Fitting a minibinder to a zinc ribbon protein

A lone tryptophan sits in a loop at this binding site, among helices and strands. It belongs to our target, a TFIIB-type zinc ribbon-containing protein from the Terrabacteria group. Every structure here is computed rather than measured, and each change in binding reflects how a prediction model rates that mutant's interface.

Target sequence: MGNITLSFTVQGDSEGYVTFECPYCGSEFKLQAGEVQSDEEPVLELFCPYCGLAKEKSAFWSKDVRDKARALAENYMIEELNKAFGKMARSINRQKSIIKMTYKPLKKVYVKELKNADTAETEFQCTCCNRRVKALYCAGASKIFCPYCGVDL

Starting binder, 66 residues: NPPPPPPNANEVRVIIELPPRRFEVRPDRIIVRVGEFVVVYQIRRLGPRRIELEGEVETEVPFRLQ

Backbone model:
Amino acid sequence: MGNITLSFTVQGDSEGYVTFECPYCGSEFKLQAGEVQSDEEPVLELFCPYCGLAKEKSAFWSKDVRDKARALAENYMIEELNKAFGKMARSINRQKSIIKMTYKPLKKVYVKELKNADTAETEFQCTCCNRRVKALYCAGASKIFCPYCGVDL
Amino acid sequence: NPPPPPPNANEVRVIIELPPRRFEVRPDRIIVRVGEFVVVYQIRRLGPRRIELEGEVETEVPFRLQ
């Protein structure tokens, strides 16, 4: 009766960047996969590089990642139910009981593959933590914050 | 579930948590609940000694990402 945990991986682009999305402003930015999931320097929160607001790291998963997670979670539950009720029906039918049971399986949902496209954002490296971020930048109009430290880049 | 491989420099691992399941059995249906996720199985009589279980998902699966 405990919680069930599933996992999948998101592959970085040709430079190792993975797209994240601010839960507040909705803007996308990219982080190095190895830097965001460092065992040596664990990352628990991120700052949006555009709006500067902070939230737990898990809030920054992109819409595409969230959609894939939902489909995988639904398919896991569908498979478990089909297995449990399929076994139940077969067990009932093997008994010399007076009842036969037909189980109609639930249909699984489509799992869309994640896109891994290179894009042309500006790369910044934080002088405080040395971690990198790619974000849209317009010189003279934009300010970029480090997603790990929250400092001006 | 087999343990996921350690993340490498070019990928990140997404972890999905699901709450435990509950079952409710009524004379004409079985209701499966996982938090707010609900599947309702109708119990249909196809003949004097034959029944059919057919389910329909009523809500989306709740989950958390880490």

The binder pairs its first and fifth strands with stretches of the target's backbone, while hydrophobic side chains meet the target's helices. Each mutation is made in the parent, the best binder so far.

Problem: What does Tyr41Trp do in the binder's fourth strand?

Solution: It is predicted to destabilize the complex. Tyr41 rests against the target's Phe85, Tyr103 and Leu106 and hydrogen bonds to Tyr103. Tryptophan keeps that packing and reaches target Leu81, but loses the hydrogen bond, which extra bulk apparently cannot replace.

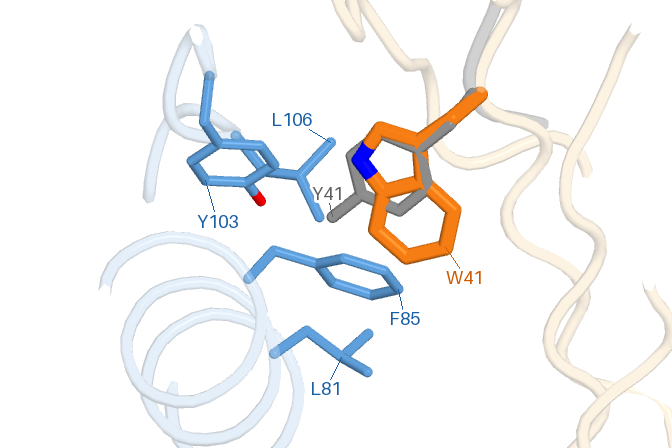
Tyr41Trp, with the old side chain gray, the new one orange, and target Leu81, Phe85, Tyr103 and Leu106 blue. Each close-up shows one of several predicted models, with close polar atoms joined by dashes; a bond that most other predictions lack is treated as absent in the text.

Problem: How does Ile16Val, in the first strand, fare?

Solution: This mutant ranks higher and becomes the parent. Valine keeps isoleucine's backbone pairing with target Leu6 and its packing against Leu6, Phe8 and Ala69. Binder Asn10 gains a hydrogen bond to the backbone of target Gly16, so the smaller side chain may let the strand settle better.

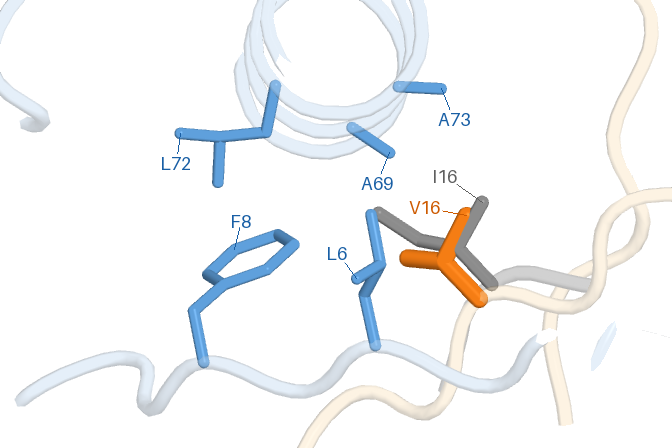
Ile16Val with target Leu6, Phe8 and Ala69.

Problem: What follows from Val57Thr in the fifth strand?

Solution: Predicted binding diminishes. Valine only grazes target Glu74, and the similarly shaped but more polar threonine makes no lasting contact. Binder Leu18 also trades target Tyr76 for Leu6, but the contacts offer no clear explanation.

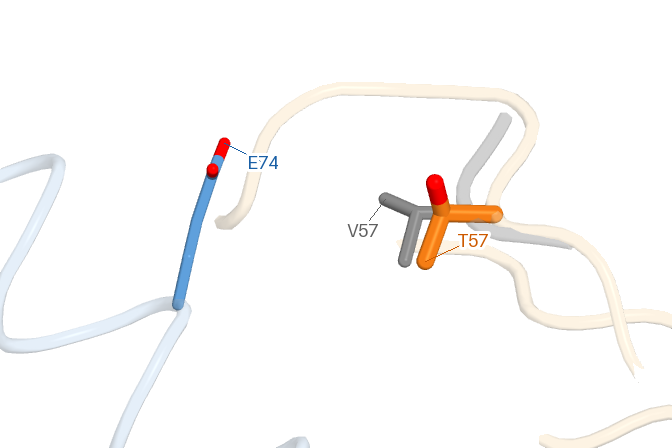
Val57Thr with target Glu74.

Problem: How does a binder loop take Glu60Pro?

Solution: The mutant ranks lower. Glutamate forms a salt bridge with target Arg70, whereas proline has no steady partner. The lost charge pair could matter, as could proline's restriction of the backbone.

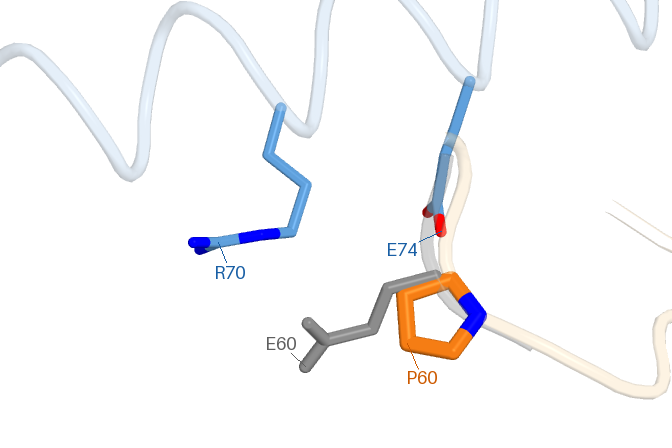
Glu60Pro with target Arg70 and Glu74.

Problem: What happens with Phe37Lys in the fourth strand?

Solution: The mutation is predicted to destabilize the complex. Lysine preserves phenylalanine's contact with target Met77 and adds a salt bridge to Glu74. An exposed charge pair competes with water, and may be worth less here than a broad aromatic ring.

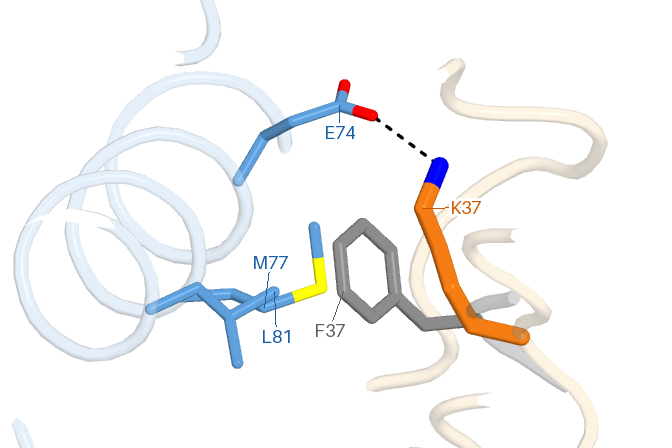
Phe37Lys with target Glu74, Met77 and Leu81.

Problem: Does Arg13Thr, in the first strand, make a difference?

Solution: The ranking is about the same, and the parent stays. Threonine gives up arginine's packing and hydrogen bond with target Ser7 but keeps the backbone hydrogen bond to Gln37. The long side chain seems dispensable.

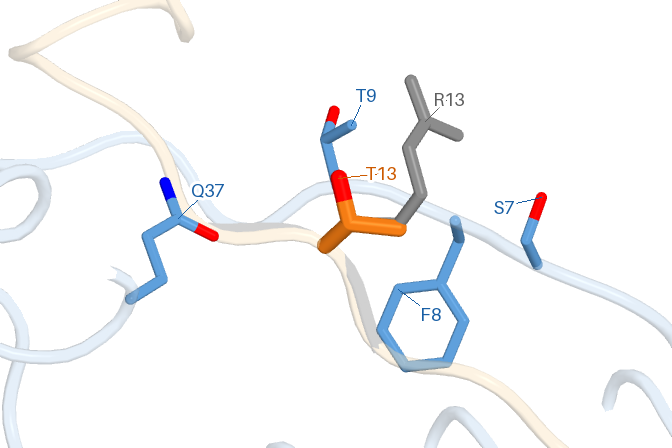
Arg13Thr with target Ser7, Thr9 and Gln37.

Problem: What about Leu65Ile in the sixth strand?

Solution: Predicted binding is essentially unchanged, so leucine remains. Both isomers lie against target Trp61 and Arg66. Isoleucine adds Ala69, while binder Val16 loses its packing with target Leu6 and Phe8, perhaps an even trade.

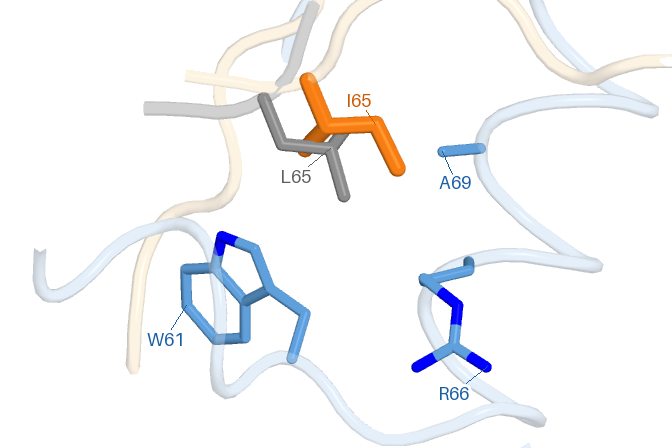
Leu65Ile with target Trp61, Arg66 and Ala69.

Problem: Back in the loop, what does Glu60Asp do?

Solution: It is predicted to stabilize the complex and is carried forward. The shorter aspartate loses the salt bridge to target Arg70 and has no steady contact itself. Instead, Arg70 meets binder Phe37 and hydrogen bonds to the backbone of binder Val61. Since proline and aspartate both lose the bridge, their opposite outcomes probably reflect how the loop sits.

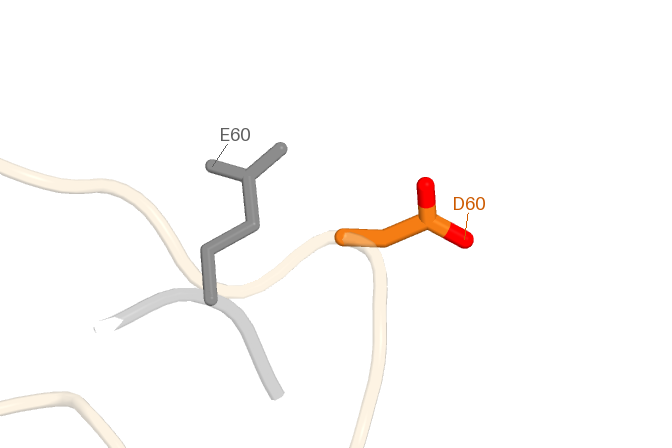
Glu60Asp, with the old binder laid onto the new pose and no target residue close enough to draw.

Problem: How does the new parent respond to Phe37Ala?

Solution: The mutant ranks lower. The ring now spans target Arg70, Ala73, Glu74 and Met77, and alanine holds none of them. Binder Asp60 also ends up near the like charge of target Glu74. Together with the lysine result, this suggests that the helix favors a large hydrophobic partner.

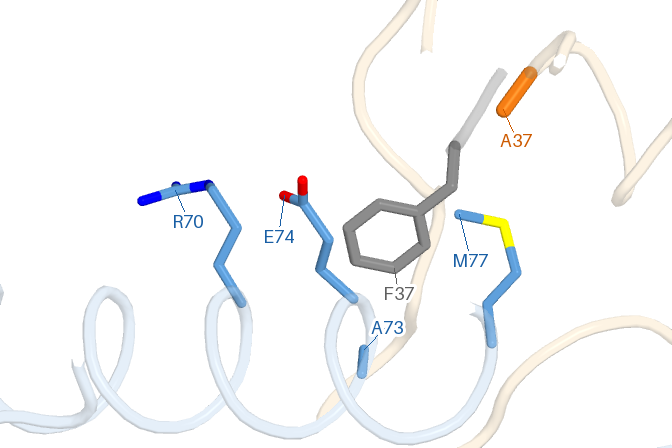
Phe37Ala with target Arg70, Ala73, Glu74 and Met77.

Problem: What comes of Arg21Tyr, in the loop after the first strand?

Solution: Predicted binding diminishes sharply. Arginine merely brushes target Glu80, Leu81 and Ala84, while tyrosine settles against Met77. Binder Phe37 loses target Arg70 and Glu74, so the new contact may disturb a more useful arrangement.

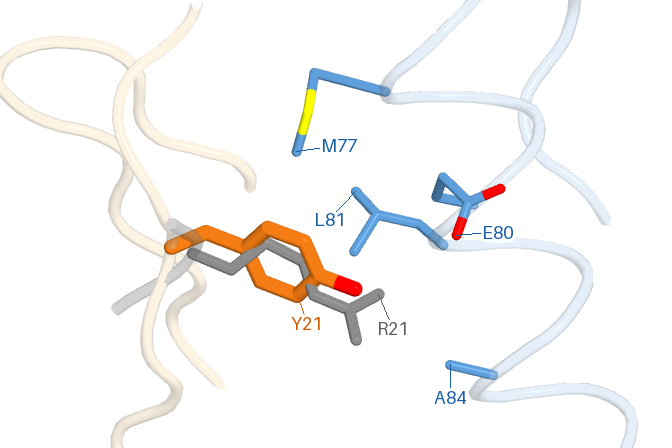
Arg21Tyr with target Met77, Glu80, Leu81 and Ala84.

Problem: What is the effect of Phe63Tyr, in the loop before the sixth strand?

Solution: It is predicted to diminish binding. Phenylalanine covers target Ala69, Arg70 and Ala73. Tyrosine hydrogen bonds to the backbone of target Arg66 but leaves Ala73, and Arg70 loses its contacts with binder Phe37 and Val61. Accommodating the hydroxyl may pull the ring out of place.

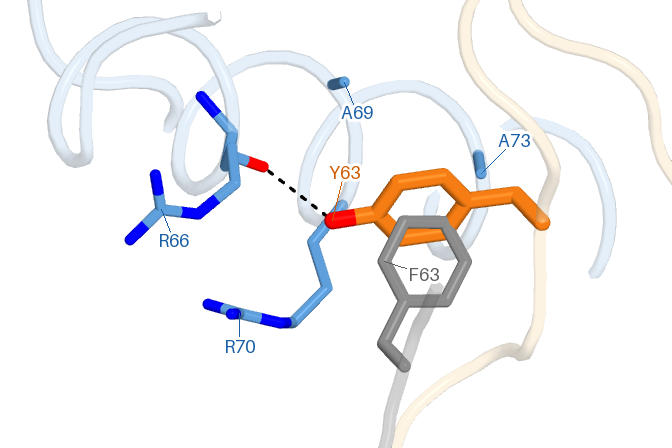
Phe63Tyr with target Arg66, Ala69, Arg70 and Ala73, the old binder laid onto the new pose.

Problem: Where does Leu18Phe, in the first strand, rank?

Solution: It ranks far lower. Leucine pairs its backbone with target Ile4 and touches Ala73 and Tyr76. Phenylalanine keeps all this and adds packing with Ile4, Leu6 and Met77, while binder Phe37 loses target Arg70. The ring may crowd the space between strand and helix, though the contacts alone do not explain so large a drop.

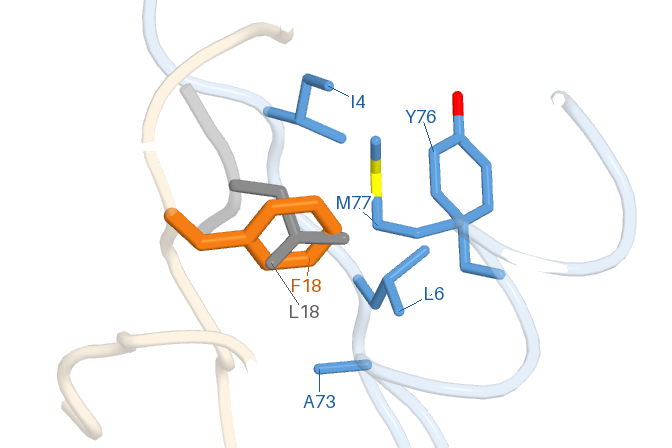
Leu18Phe with target Ile4, Leu6, Ala73, Tyr76 and Met77.

Problem: How does Ile51Val fare in the fifth strand?

Solution: The mutation is predicted to destabilize the complex greatly. Valine retains the backbone pairing with target Lys100 and Thr102 and the packing against Ile99, and even adds Met101. Binder Asp60 comes near target Glu74, an unfavorable pairing, but the size of the loss has no obvious cause.

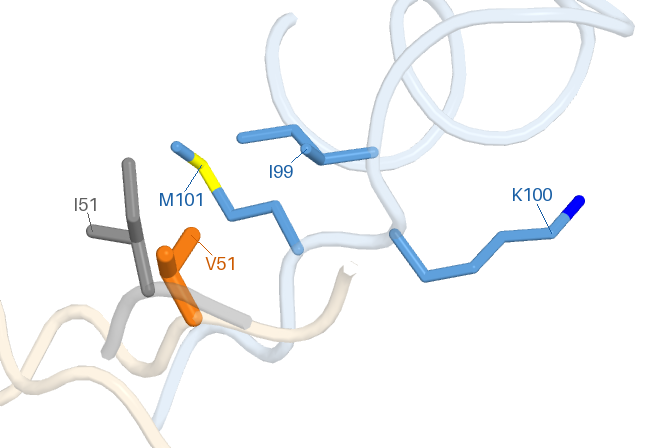
Ile51Val with target Ile99, Lys100 and Met101.

Problem: What does Arg21Ile do in the loop after the first strand?

Solution: This mutant ranks far lower. Like tyrosine, isoleucine replaces arginine's glancing contacts with packing against target Met77. Binder Phe37 again loses target Arg70 and Glu74, and the backbone hydrogen bond from binder Val61 to Arg70 disappears.

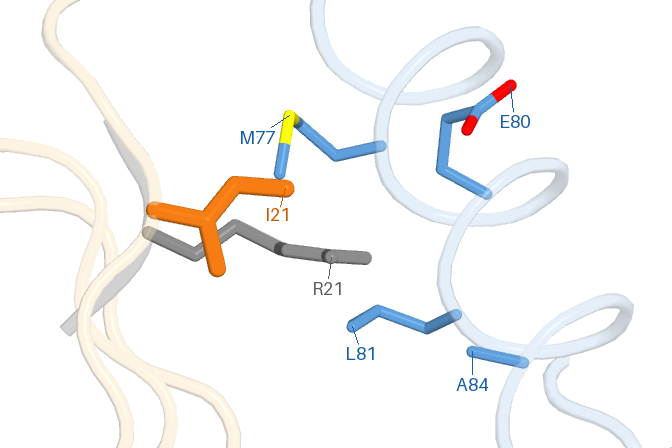
Arg21Ile with target Met77, Glu80, Leu81 and Ala84.

Problem: And Arg21Leu?

Solution: Predicted binding diminishes, though less severely. Leucine also meets target Met77, with the same losses at binder Phe37 and Val61. The pattern across these replacements suggests that a hydrophobic side chain here draws toward Met77 at the expense of contacts along the helix.

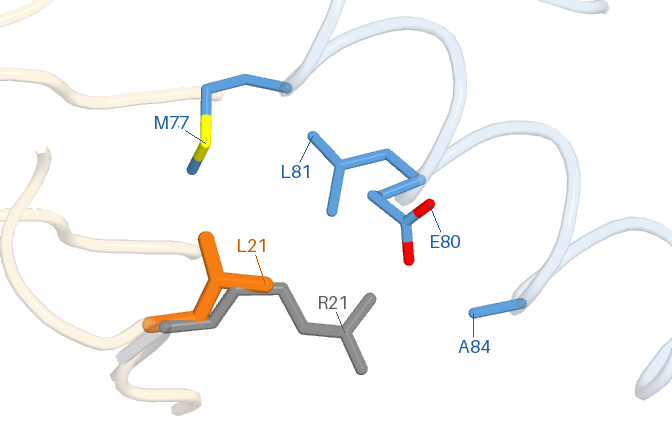
Arg21Leu with target Met77, Glu80, Leu81 and Ala84.

Problem: What happens with Asn10Val, near the start of the first strand?

Solution: It is predicted to boost binding and becomes the parent. Asparagine lies against target Gly12 and hydrogen bonds to the backbone of Gly16. With valine the pose shifts, and the strand slides by two residues. Binder Val10 takes over from binder Val12, pairing with the target's own Val10 and nestling among its Val18, Ala33, Gln37 and Trp61. Binder Pro7 and Asn8 now bond to the backbones of target Gly34 and Gly12. Valine's liking for strands and hydrophobic pockets plausibly favors this new register.

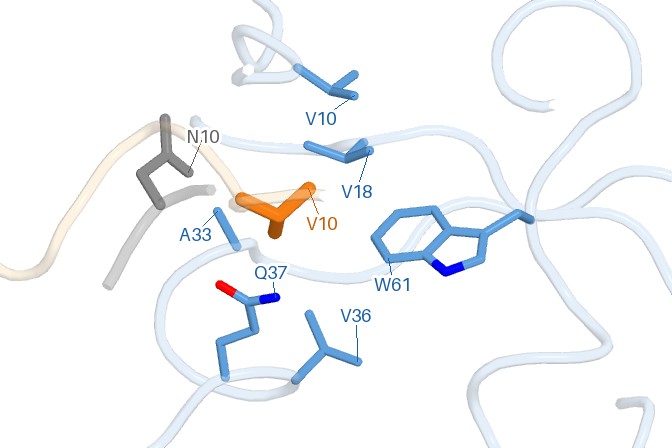
Asn10Val with target Val10, Val18, Ala33, Gln37 and Trp61, the old binder laid onto the new pose.

Problem: Does Arg50Gln, in the fifth strand, change anything?

Solution: It ranks about level with the parent and is not kept. Either side chain only skims target Lys100, so the charge seems to matter little. Binder Pro7 loses its backbone bond to target Gly34 without evident cost.

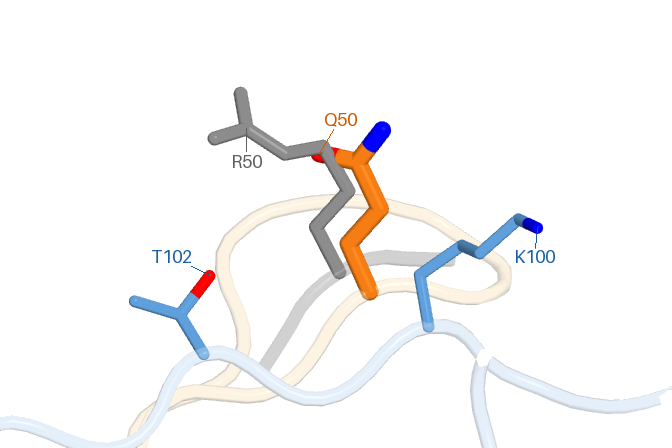
Arg50Gln with target Lys100 and Thr102.

Problem: How does the binder take Val10Ile?

Solution: Predicted binding holds steady, and valine stays. Isoleucine keeps the backbone pairing with target Val10 and most of the pocket, exchanging packing against that residue for Phe20 and Val36. The pocket appears to accept either branched side chain.

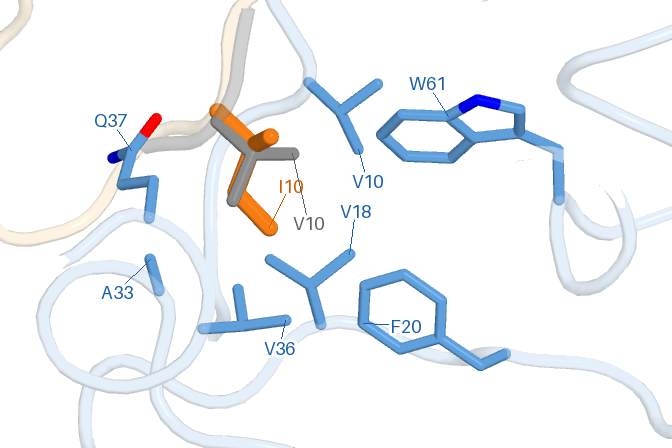
Val10Ile with target Val10, Val18, Phe20, Ala33, Val36, Gln37 and Trp61.

The best design combines Ile16Val, Glu60Asp and Asn10Val. It ranks far higher than the starting binder, and its interface is predicted with confidence.

Final binder: NPPPPPPNAVEVRVIVELPPRRFEVRPDRIIVRVGEFVVVYQIRRLGPRRIELEGEVETDVPFRLQ

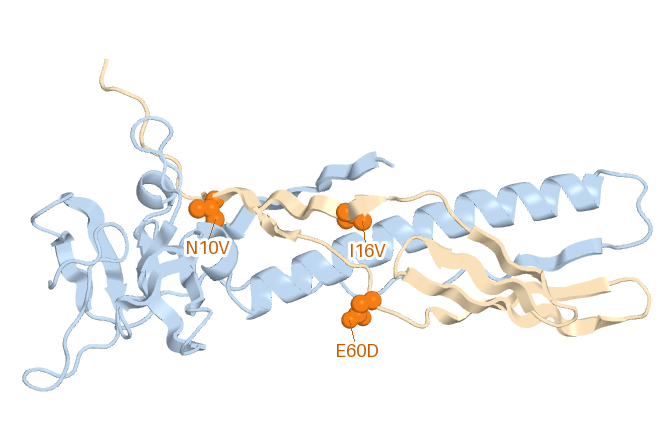
The whole final complex, with the target pale blue, the binder pale orange, and side chains that differ from the start as orange spheres.

What does this target want? The predictions favor backbone pairing on both sides of the site: the binder's first strand along target Gly2 to Val10, and its fifth along target Lys100 to Lys104. Valine or isoleucine suits binder position 10, in the pocket beside target Trp61, followed by compact hydrophobic residues at 12, 14 and 16 and leucine at 18. Positions 16 and 18 were tested only before the strand slid, so their preferences may have changed.

Along the target's helix, the predictions favor phenylalanine at binder position 37, by Met77, and at 63, by Ala69 and Ala73, with aspartate at 60 and valine at 57. Binder Tyr41 supplies both a ring and a hydrogen bond to target Tyr103, and Ile51 is preferred to valine beside target Ile99. Binder positions 13, 50 and 65 tolerate the substitutions tried.

The changes to avoid, by these predictions, are hydrophobic replacements for binder Arg21, larger rings at 18 and 41, proline at 60, and trading snug hydrophobic packing for a new salt bridge or hydroxyl. An added contact is best judged by what the rest of the interface gives up for it.